# Fitting a helical minibinder to a PepSY-like protein

The target is a PepSY-like domain-containing protein from Pontibacter sp. 172403-2, possibly a single domain of it. Its binding site spans strands, loops and a helical stretch, and is rich in aspartate and glutamate.

Target sequence: MSVSFTSCQGEDVAPQDVPSVVTNTLMSAFPNATDLDWEKKNGSYEADFDIDTVDYEALLDASGKMLQVKHEITEVQLPETVKNTISQNYKDTRIDDAEMVEKGSDKYYQVELESSGPDQKLVFSADGVVQTDISYWD

Starting 87-residue binder: NIRIIKRIIVIILEPILYPMKEDLRARWRALAAKYEEAEAYKKKGEMKKYEKAEAKVKEMSVKLLRLRKIYKKLSRLQSRLKFRLSQ

The two are predicted to dock like this:
Amino acid sequence: MSVSFTSCQGEDVAPQDVPSVVTNTLMSAFPNATDLDWEKKNGSYEADFDIDTVDYEALLDASGKMLQVKHEITEVQLPETVKNTISQNYKDTRIDDAEMVEKGSDKYYQVELESSGPDQKLVFSADGVVQTDISYWD
Amino acid sequence: NIRIIKRIIVIILEPILYPMKEDLRARWRALAAKYEEAEAYKKKGEMKKYEKAEAKVKEMSVKLLRLRKIYKKLSRLQSRLKFRLSQ
Repeated sequence: MSVSFTSCQGEDVAPQDVPSVVTNTLMSAFPNATDLDWEKKNGSYEADFDIDTVDYEALLDASGKMLQVKHEITEVQLPETVKNTISQNYKDTRIDDAEMVEKGSDKYYQVELESSGPDQKLVFSADGVVQTDISYWD
Repeated sequence: NIRIIKRIIVIILEPILYPMKEDLRARWRALAAKYEEAEAYKKKGEMKKYEKAEAKVKEMSVKLLRLRKIYKKLSRLQSRLKFRLSQ
């Protein structure tokens, strides 16, 4: 019995196959983007690019609407509220990765924690509250 | 043959990616430690030492992010090739 289905994975998209409205929106928002690569995900388009050596990702729908944007950060850029929650509620972990995500006017912080068990991927509000209803954006 | 080339790239990337991830973890820990050192100098009012430590934090942050970028590109390439080879 076969149940394998992987169509929800992103697929590389050549720049000429990205709708012009999507590319134009991205380049208007990020005119100095470099190393731009595209994937198609469930009818949306995910861009991978750099701004001044910082790794960015953006998700846009086919109409060119910017749905969410994230970029790599270090521990220095995490809110103290987030770091306090980690130190209090996730003892014996270390931060492996951190990203700041913007979705509309909302900011979230995605943190990957190393532990003796499986690594944990968490989404925090700017106030340091763990968000259980928001999926981690990989 | 393109499938053979894709398989070779996946095989070559595996022994590169694991040590690179471990290097990133070590760099993150070193950055966190230097940041705490800088904050301690600031709290004590040792502003010359603070400024020197903070400059090092900035340098370490740039290097960490550059390595992270390379790692993510290679990791994403390997994942995409594994997915396509599974088709």

All structures and outcomes here are computed rather than measured, so real binding may differ. Each variant is made from the incumbent, the best design so far, and compared with it. Residues belong to the binder unless marked as the target's.

## The two helices against the acidic face

With p.Arg29Glu + p.Leu65Trp + p.Arg84Asn, predicted affinity falls. In the starting design, Arg29 on helix 1 lies against target Arg94, while on helix 2 Leu65 rests on target Glu72 and Thr74, and Arg84 grazes an acidic loop. Tryptophan may be too bulky, but the variant cannot be placed reliably and the cause stays open.

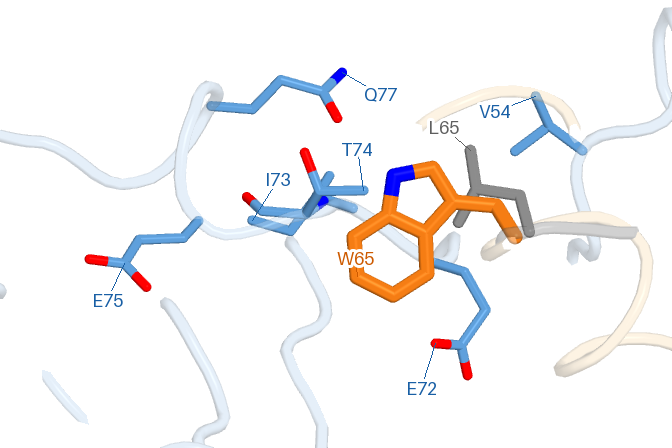
Mutation p.Leu65Trp near target Glu72 and Thr74, with the old side chain gray, the new one orange and target residues blue. Throughout, dashed lines are the polar contacts of just the one model drawn; the discussion ignores those that don't recur across predictions.

The variant p.Ala32Asn + p.Arg80Lys + p.Phe83Lys ranks better and becomes the incumbent. Asn32 hydrogen-bonds to the backbone of target Glu75, which alanine's side chain cannot do. Lys80 keeps the salt bridges to target Asp12 and Glu39, and Lys83 brushes target Gln9 where phenylalanine had no steady partner. The binder also shifts, so no single mutation earns the credit.

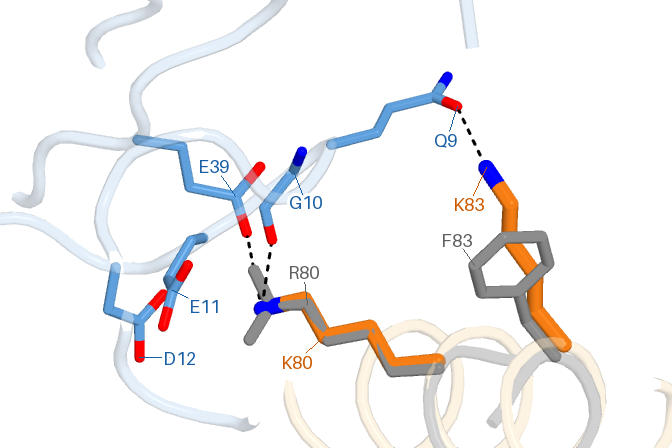
Mutations p.Arg80Lys + p.Phe83Lys near target Gln9, Asp12 and Glu39.

Computed binding goes down sharply with p.Trp28Val + p.Ser61Asn + p.Lys69Arg. Trp28 spreads across target Thr74, Glu75 and Ile95 through Ala98, whereas valine scarcely reaches target Glu75. Asn61 gains a hydrogen bond to target Thr74 and Arg69 a salt bridge to target Asp35, apparently too little compensation in the shifted pose.

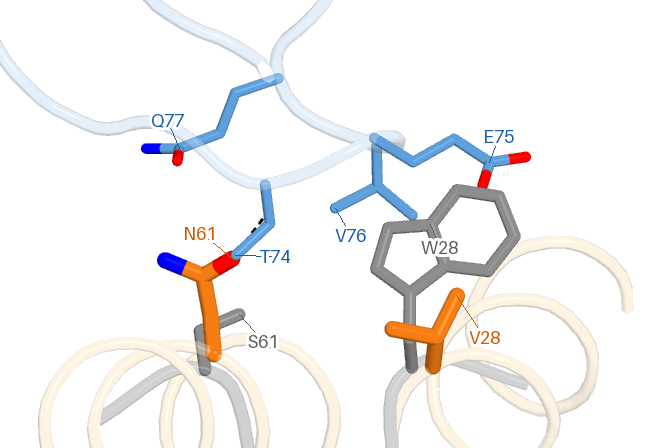
Mutations p.Trp28Val + p.Ser61Asn beside target Thr74 through Gln77.

For p.Arg25His + p.Arg29Gln, predicted affinity falls steeply. Between them, the arginines pair with target Asp96, Glu112, Glu114 and Asp119. Shorter, largely neutral replacements probably forfeit that attraction, though no dependable pose confirms it.

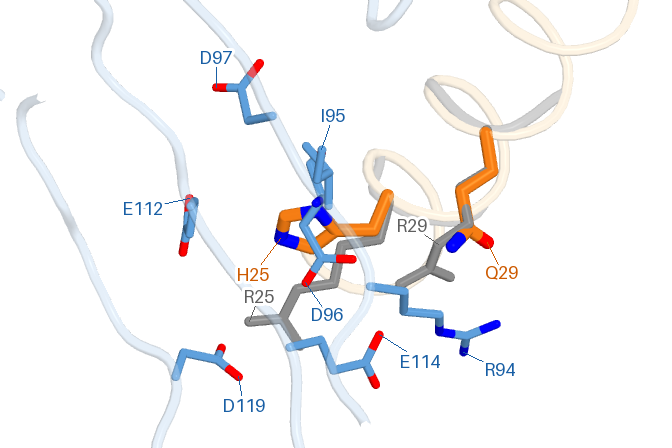
Mutations p.Arg25His + p.Arg29Gln near target Arg94, Asp96 and Glu114.

The pair p.Arg7Ile + p.Lys69Ala ranks better and is carried forward. Position 7 has no steady target contact before or after. Ala69 gives up lysine's salt bridge to target Asp50 and sits against target Asp55, while the binder shifts and Arg25 regains target Glu114. A small side chain may let the helices settle more favorably.

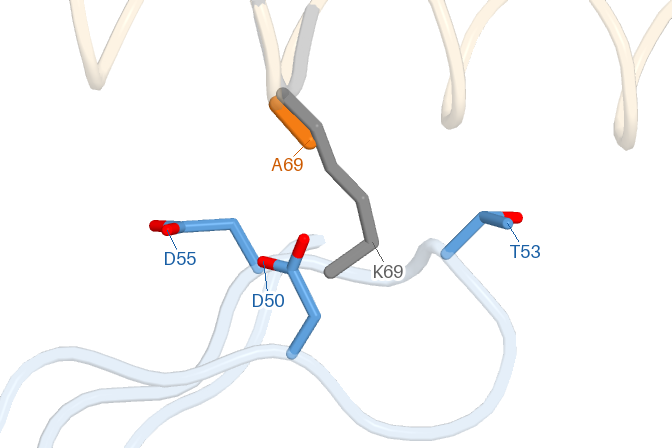
Mutation p.Lys69Ala with target Asp50, Thr53 and Asp55.

## The central contacts and their surroundings

With p.Pro19Val + p.Lys56Val + p.Leu81Asn, computed binding goes down. None of these positions steadily touches the target in either form, so direct contacts do not explain the result.

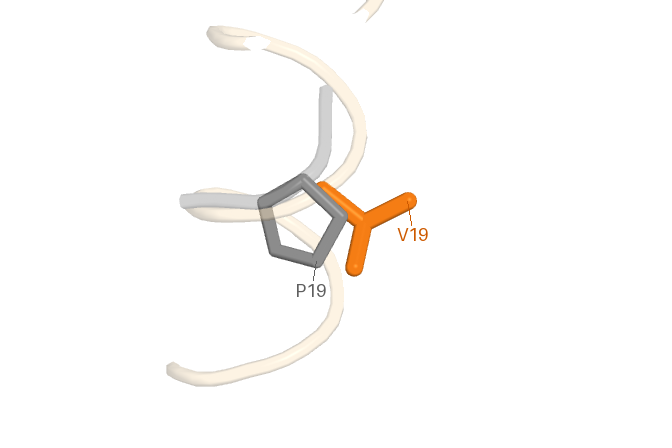
Mutation p.Pro19Val, with no target residue close enough to draw.

The combination p.Lys21Met + p.Asn32Gln + p.Arg68Leu ranks far worse. It removes the charges that link Lys21 to target Glu112 and Arg68 to target Glu72 and Asp97, and lengthens the amide beside target Glu75. Lost attraction is a plausible cause, but the new pose is uncertain.

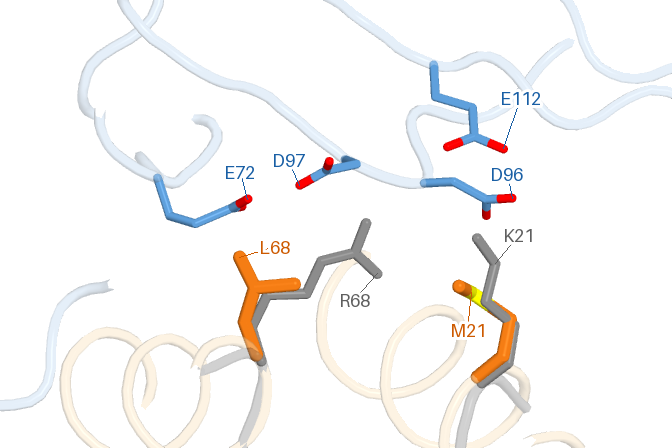
Mutations p.Lys21Met + p.Arg68Leu near target Glu72, Asp97 and Glu112.

Under p.Trp28Leu + p.Asn32Lys + p.Arg76Asn, predicted affinity falls a long way. Of tryptophan's partners, Leu28 retains only target Glu75, and Asn76 loses arginine's salt bridges to target Asp48, Asp55 and Glu57. Lys32 pairs with target Glu75 as the binder shifts, but the losses on both helices seem to outweigh this.

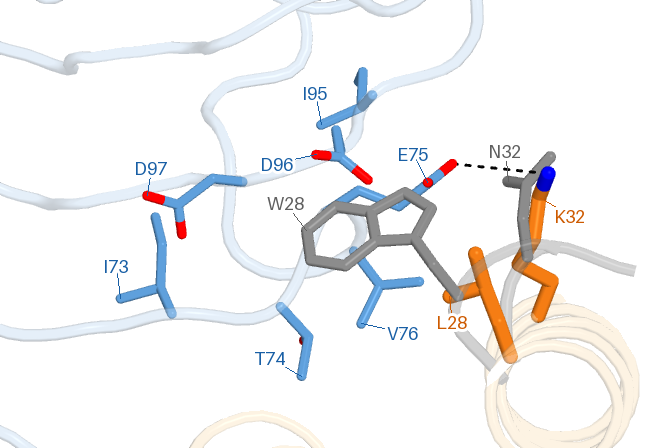
Mutations p.Trp28Leu + p.Asn32Lys near target Glu75, Ile95 and Asp97.

Computed binding goes far down with p.Leu31Met + p.Lys73Gln + p.Gln87Ala. In the incumbent, Leu31 meets target Thr74, Lys73 bridges target Asp35 and Asp50, and Gln87 only skims target Glu11. Neutralizing Lys73 is a reasonable suspect, although the variant has no trustworthy placement.

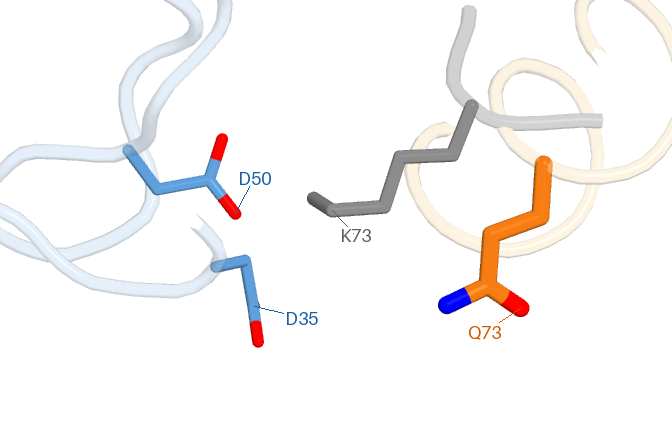
Mutation p.Lys73Gln with target Asp35 and Asp50.

The variant p.Arg25Thr + p.Tyr35Phe + p.Leu65Val ranks much worse, and its pose is unresolved. Threonine cannot replace Arg25's salt bridges to target Asp96, Glu114 and Asp119. Position 35 loses its hydroxyl near target Val76, and valine may underfill Leu65's seat against target Val54 and Glu72 through Thr74.

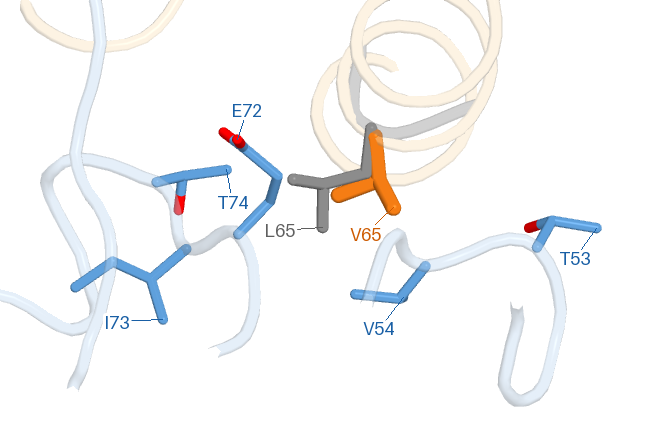
Mutation p.Leu65Val near target Val54, Ile73 and Thr74.

## The Thr74 patch and the target's N-terminal loop

With p.Glu39Lys + p.Ser61Ile, predicted affinity holds about level, and the incumbent stays. Ile61 lies against target Thr74 and Val76 where serine made only glancing contact, and position 39 remains without a steady partner. Arg25 and Lys80 lose some packing, perhaps offsetting the gain.

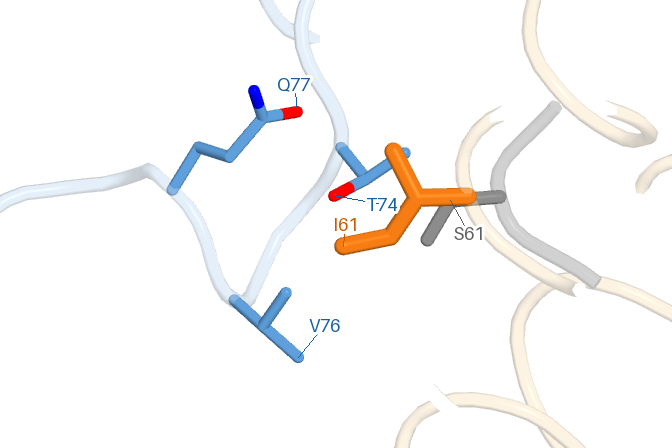
Mutation p.Ser61Ile with target Thr74, Val76 and Gln77.

The set p.Ser79Asn + p.Lys83Tyr + p.Arg84Lys ranks worse. Tyr83 still touches target Gln9 but lacks lysine's hydrogen bonds to the backbone of target Gln9 and Gly10, which may be the cost. Position 84 switches its salt bridge from target Glu11 to target Asp12, and position 79 stays unengaged.

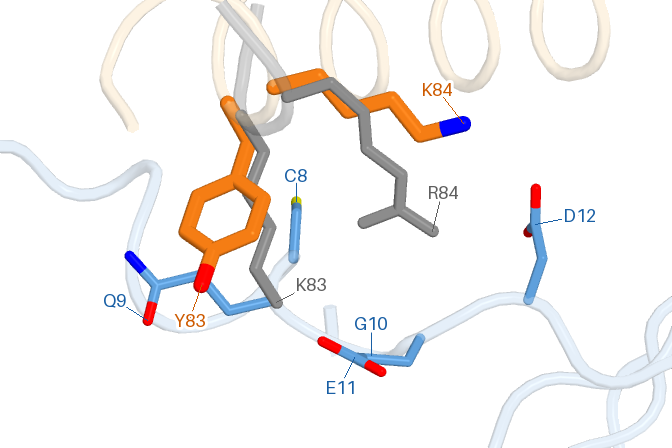
Mutations p.Lys83Tyr + p.Arg84Lys along target Cys8 through Asp12.

## Around target Glu72 and beyond

For p.Ser61Ile + p.Arg68Leu, computed binding goes down heavily, with no reliable pose. Since Ile61 is tolerated alongside Lys39, suspicion falls on the loss of Arg68's salt bridges to target Glu72 and Asp97.

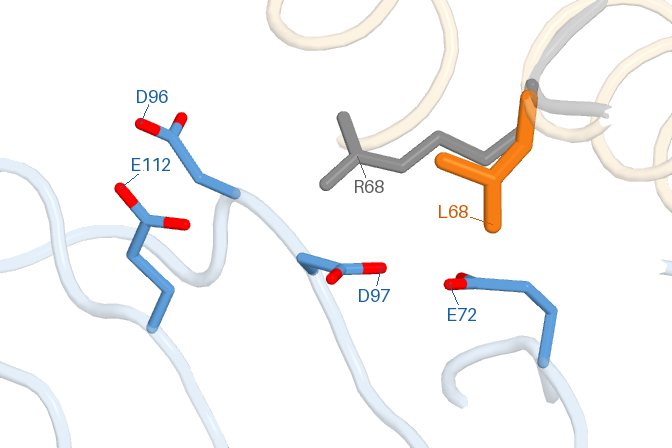
Mutation p.Arg68Leu near target Glu72 and Asp97.

With p.Trp28Ser + p.Glu39Lys + p.Arg68Leu, predicted affinity rises, and all three mutations enter the incumbent. Ser28 trades tryptophan's broad contact for a light touch on target Glu75, Leu68 rests on target Glu72 without arginine's salt bridges, and Lys39 just reaches target Glu80. Elsewhere, Lys21 pairs with target Asp96 and Leu31 gains target Val76.

These contacts do not fully explain the gain. Both earlier Leu68 variants retain Trp28, and both earlier replacements of Trp28 retain Arg68. Because both original residues touch target Asp97, they may work as a pair best replaced together, although no variant isolates this.

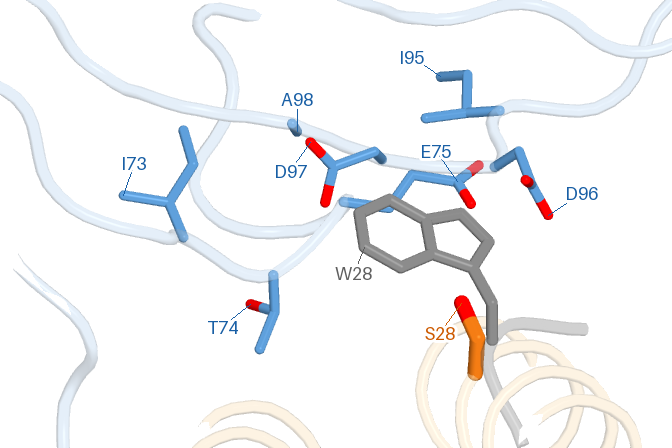
Mutation p.Trp28Ser near target Glu75, Ile95 and Asp97.

The variant p.Tyr50His + p.Ser61Ile + p.Val62Thr ranks far worse and cannot be positioned with confidence. Ser61 only grazes target Thr74 and Val76, and the other two have no steady target contact. Polar replacements might disturb the binder's own packing, or isoleucine might fit this incumbent less well.

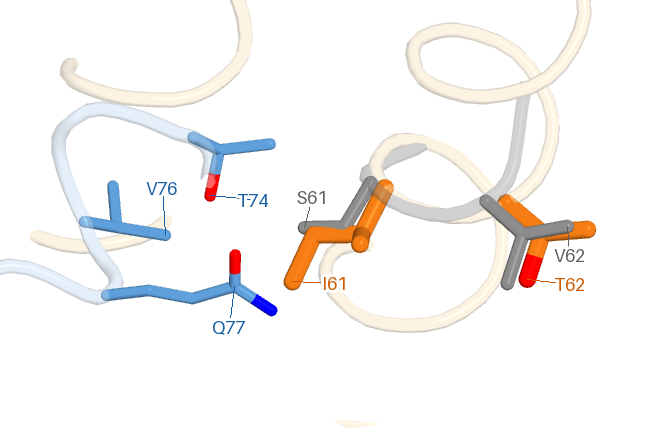
Mutations p.Ser61Ile + p.Val62Thr near target Thr74, Val76 and Gln77.

Computed binding is essentially unchanged by p.Ala26Lys + p.Lys52Ala + p.Lys58Gln, which is not kept. Neither the old nor the new side chains steadily engage the target, consistent with their charges mattering little.

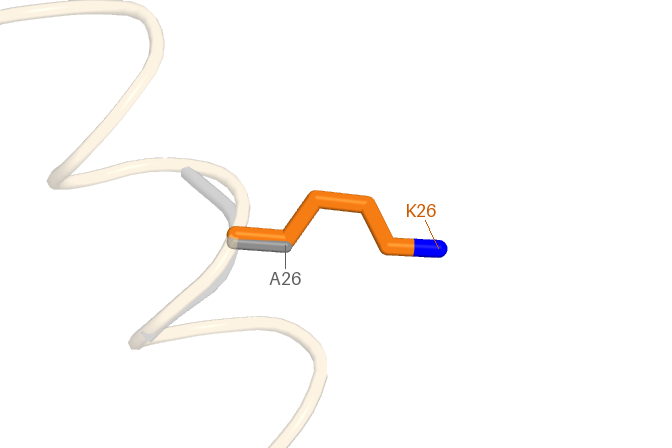
Mutation p.Ala26Lys, with no target residue within drawing range.

## What the target wants across the interface

The best design carries p.Arg7Ile + p.Trp28Ser + p.Ala32Asn + p.Glu39Lys + p.Arg68Leu + p.Lys69Ala + p.Arg80Lys + p.Phe83Lys. It ranks far better than the start, and its interface is predicted with confidence.

Final sequence: NIRIIKIIIVIILEPILYPMKEDLRARSRALNAKYEEAKAYKKKGEMKKYEKAEAKVKEMSVKLLRLLAIYKKLSRLQSKLKKRLSQ

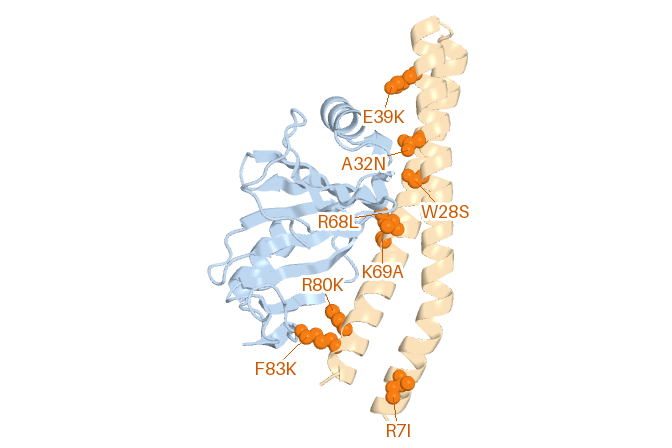
The final complex, with the target pale blue, the binder pale orange and side chains that differ from the start as orange spheres.

The predictions favor long, positive side chains facing the acidic clusters. On helix 1, Lys21 and Arg25 engage target Asp96, with Arg25 also reaching target Glu114. On helix 2, Lys72 pairs with target Glu72 and Asp97, Lys73 with target Asp35 and Asp50, Arg76 with target Asp48 and Asp55, and Lys80 with target Asp12 and Asp37.

They also favor nonpolar packing from Leu31, Tyr35, Leu64, Leu65 and Leu68 along target Glu72 through Val76. Hydrogen bonds complete the fit, from Asn32 to target Glu75, Tyr35 to target Glu80 and Lys83 to the backbone of target Gly10.

The modelled outcomes argue against neutralizing positions 25, 73 or 76, resizing Leu65, or replacing only one of Trp28 and Arg68. Each warning is an inference, because every variant changes several residues at once.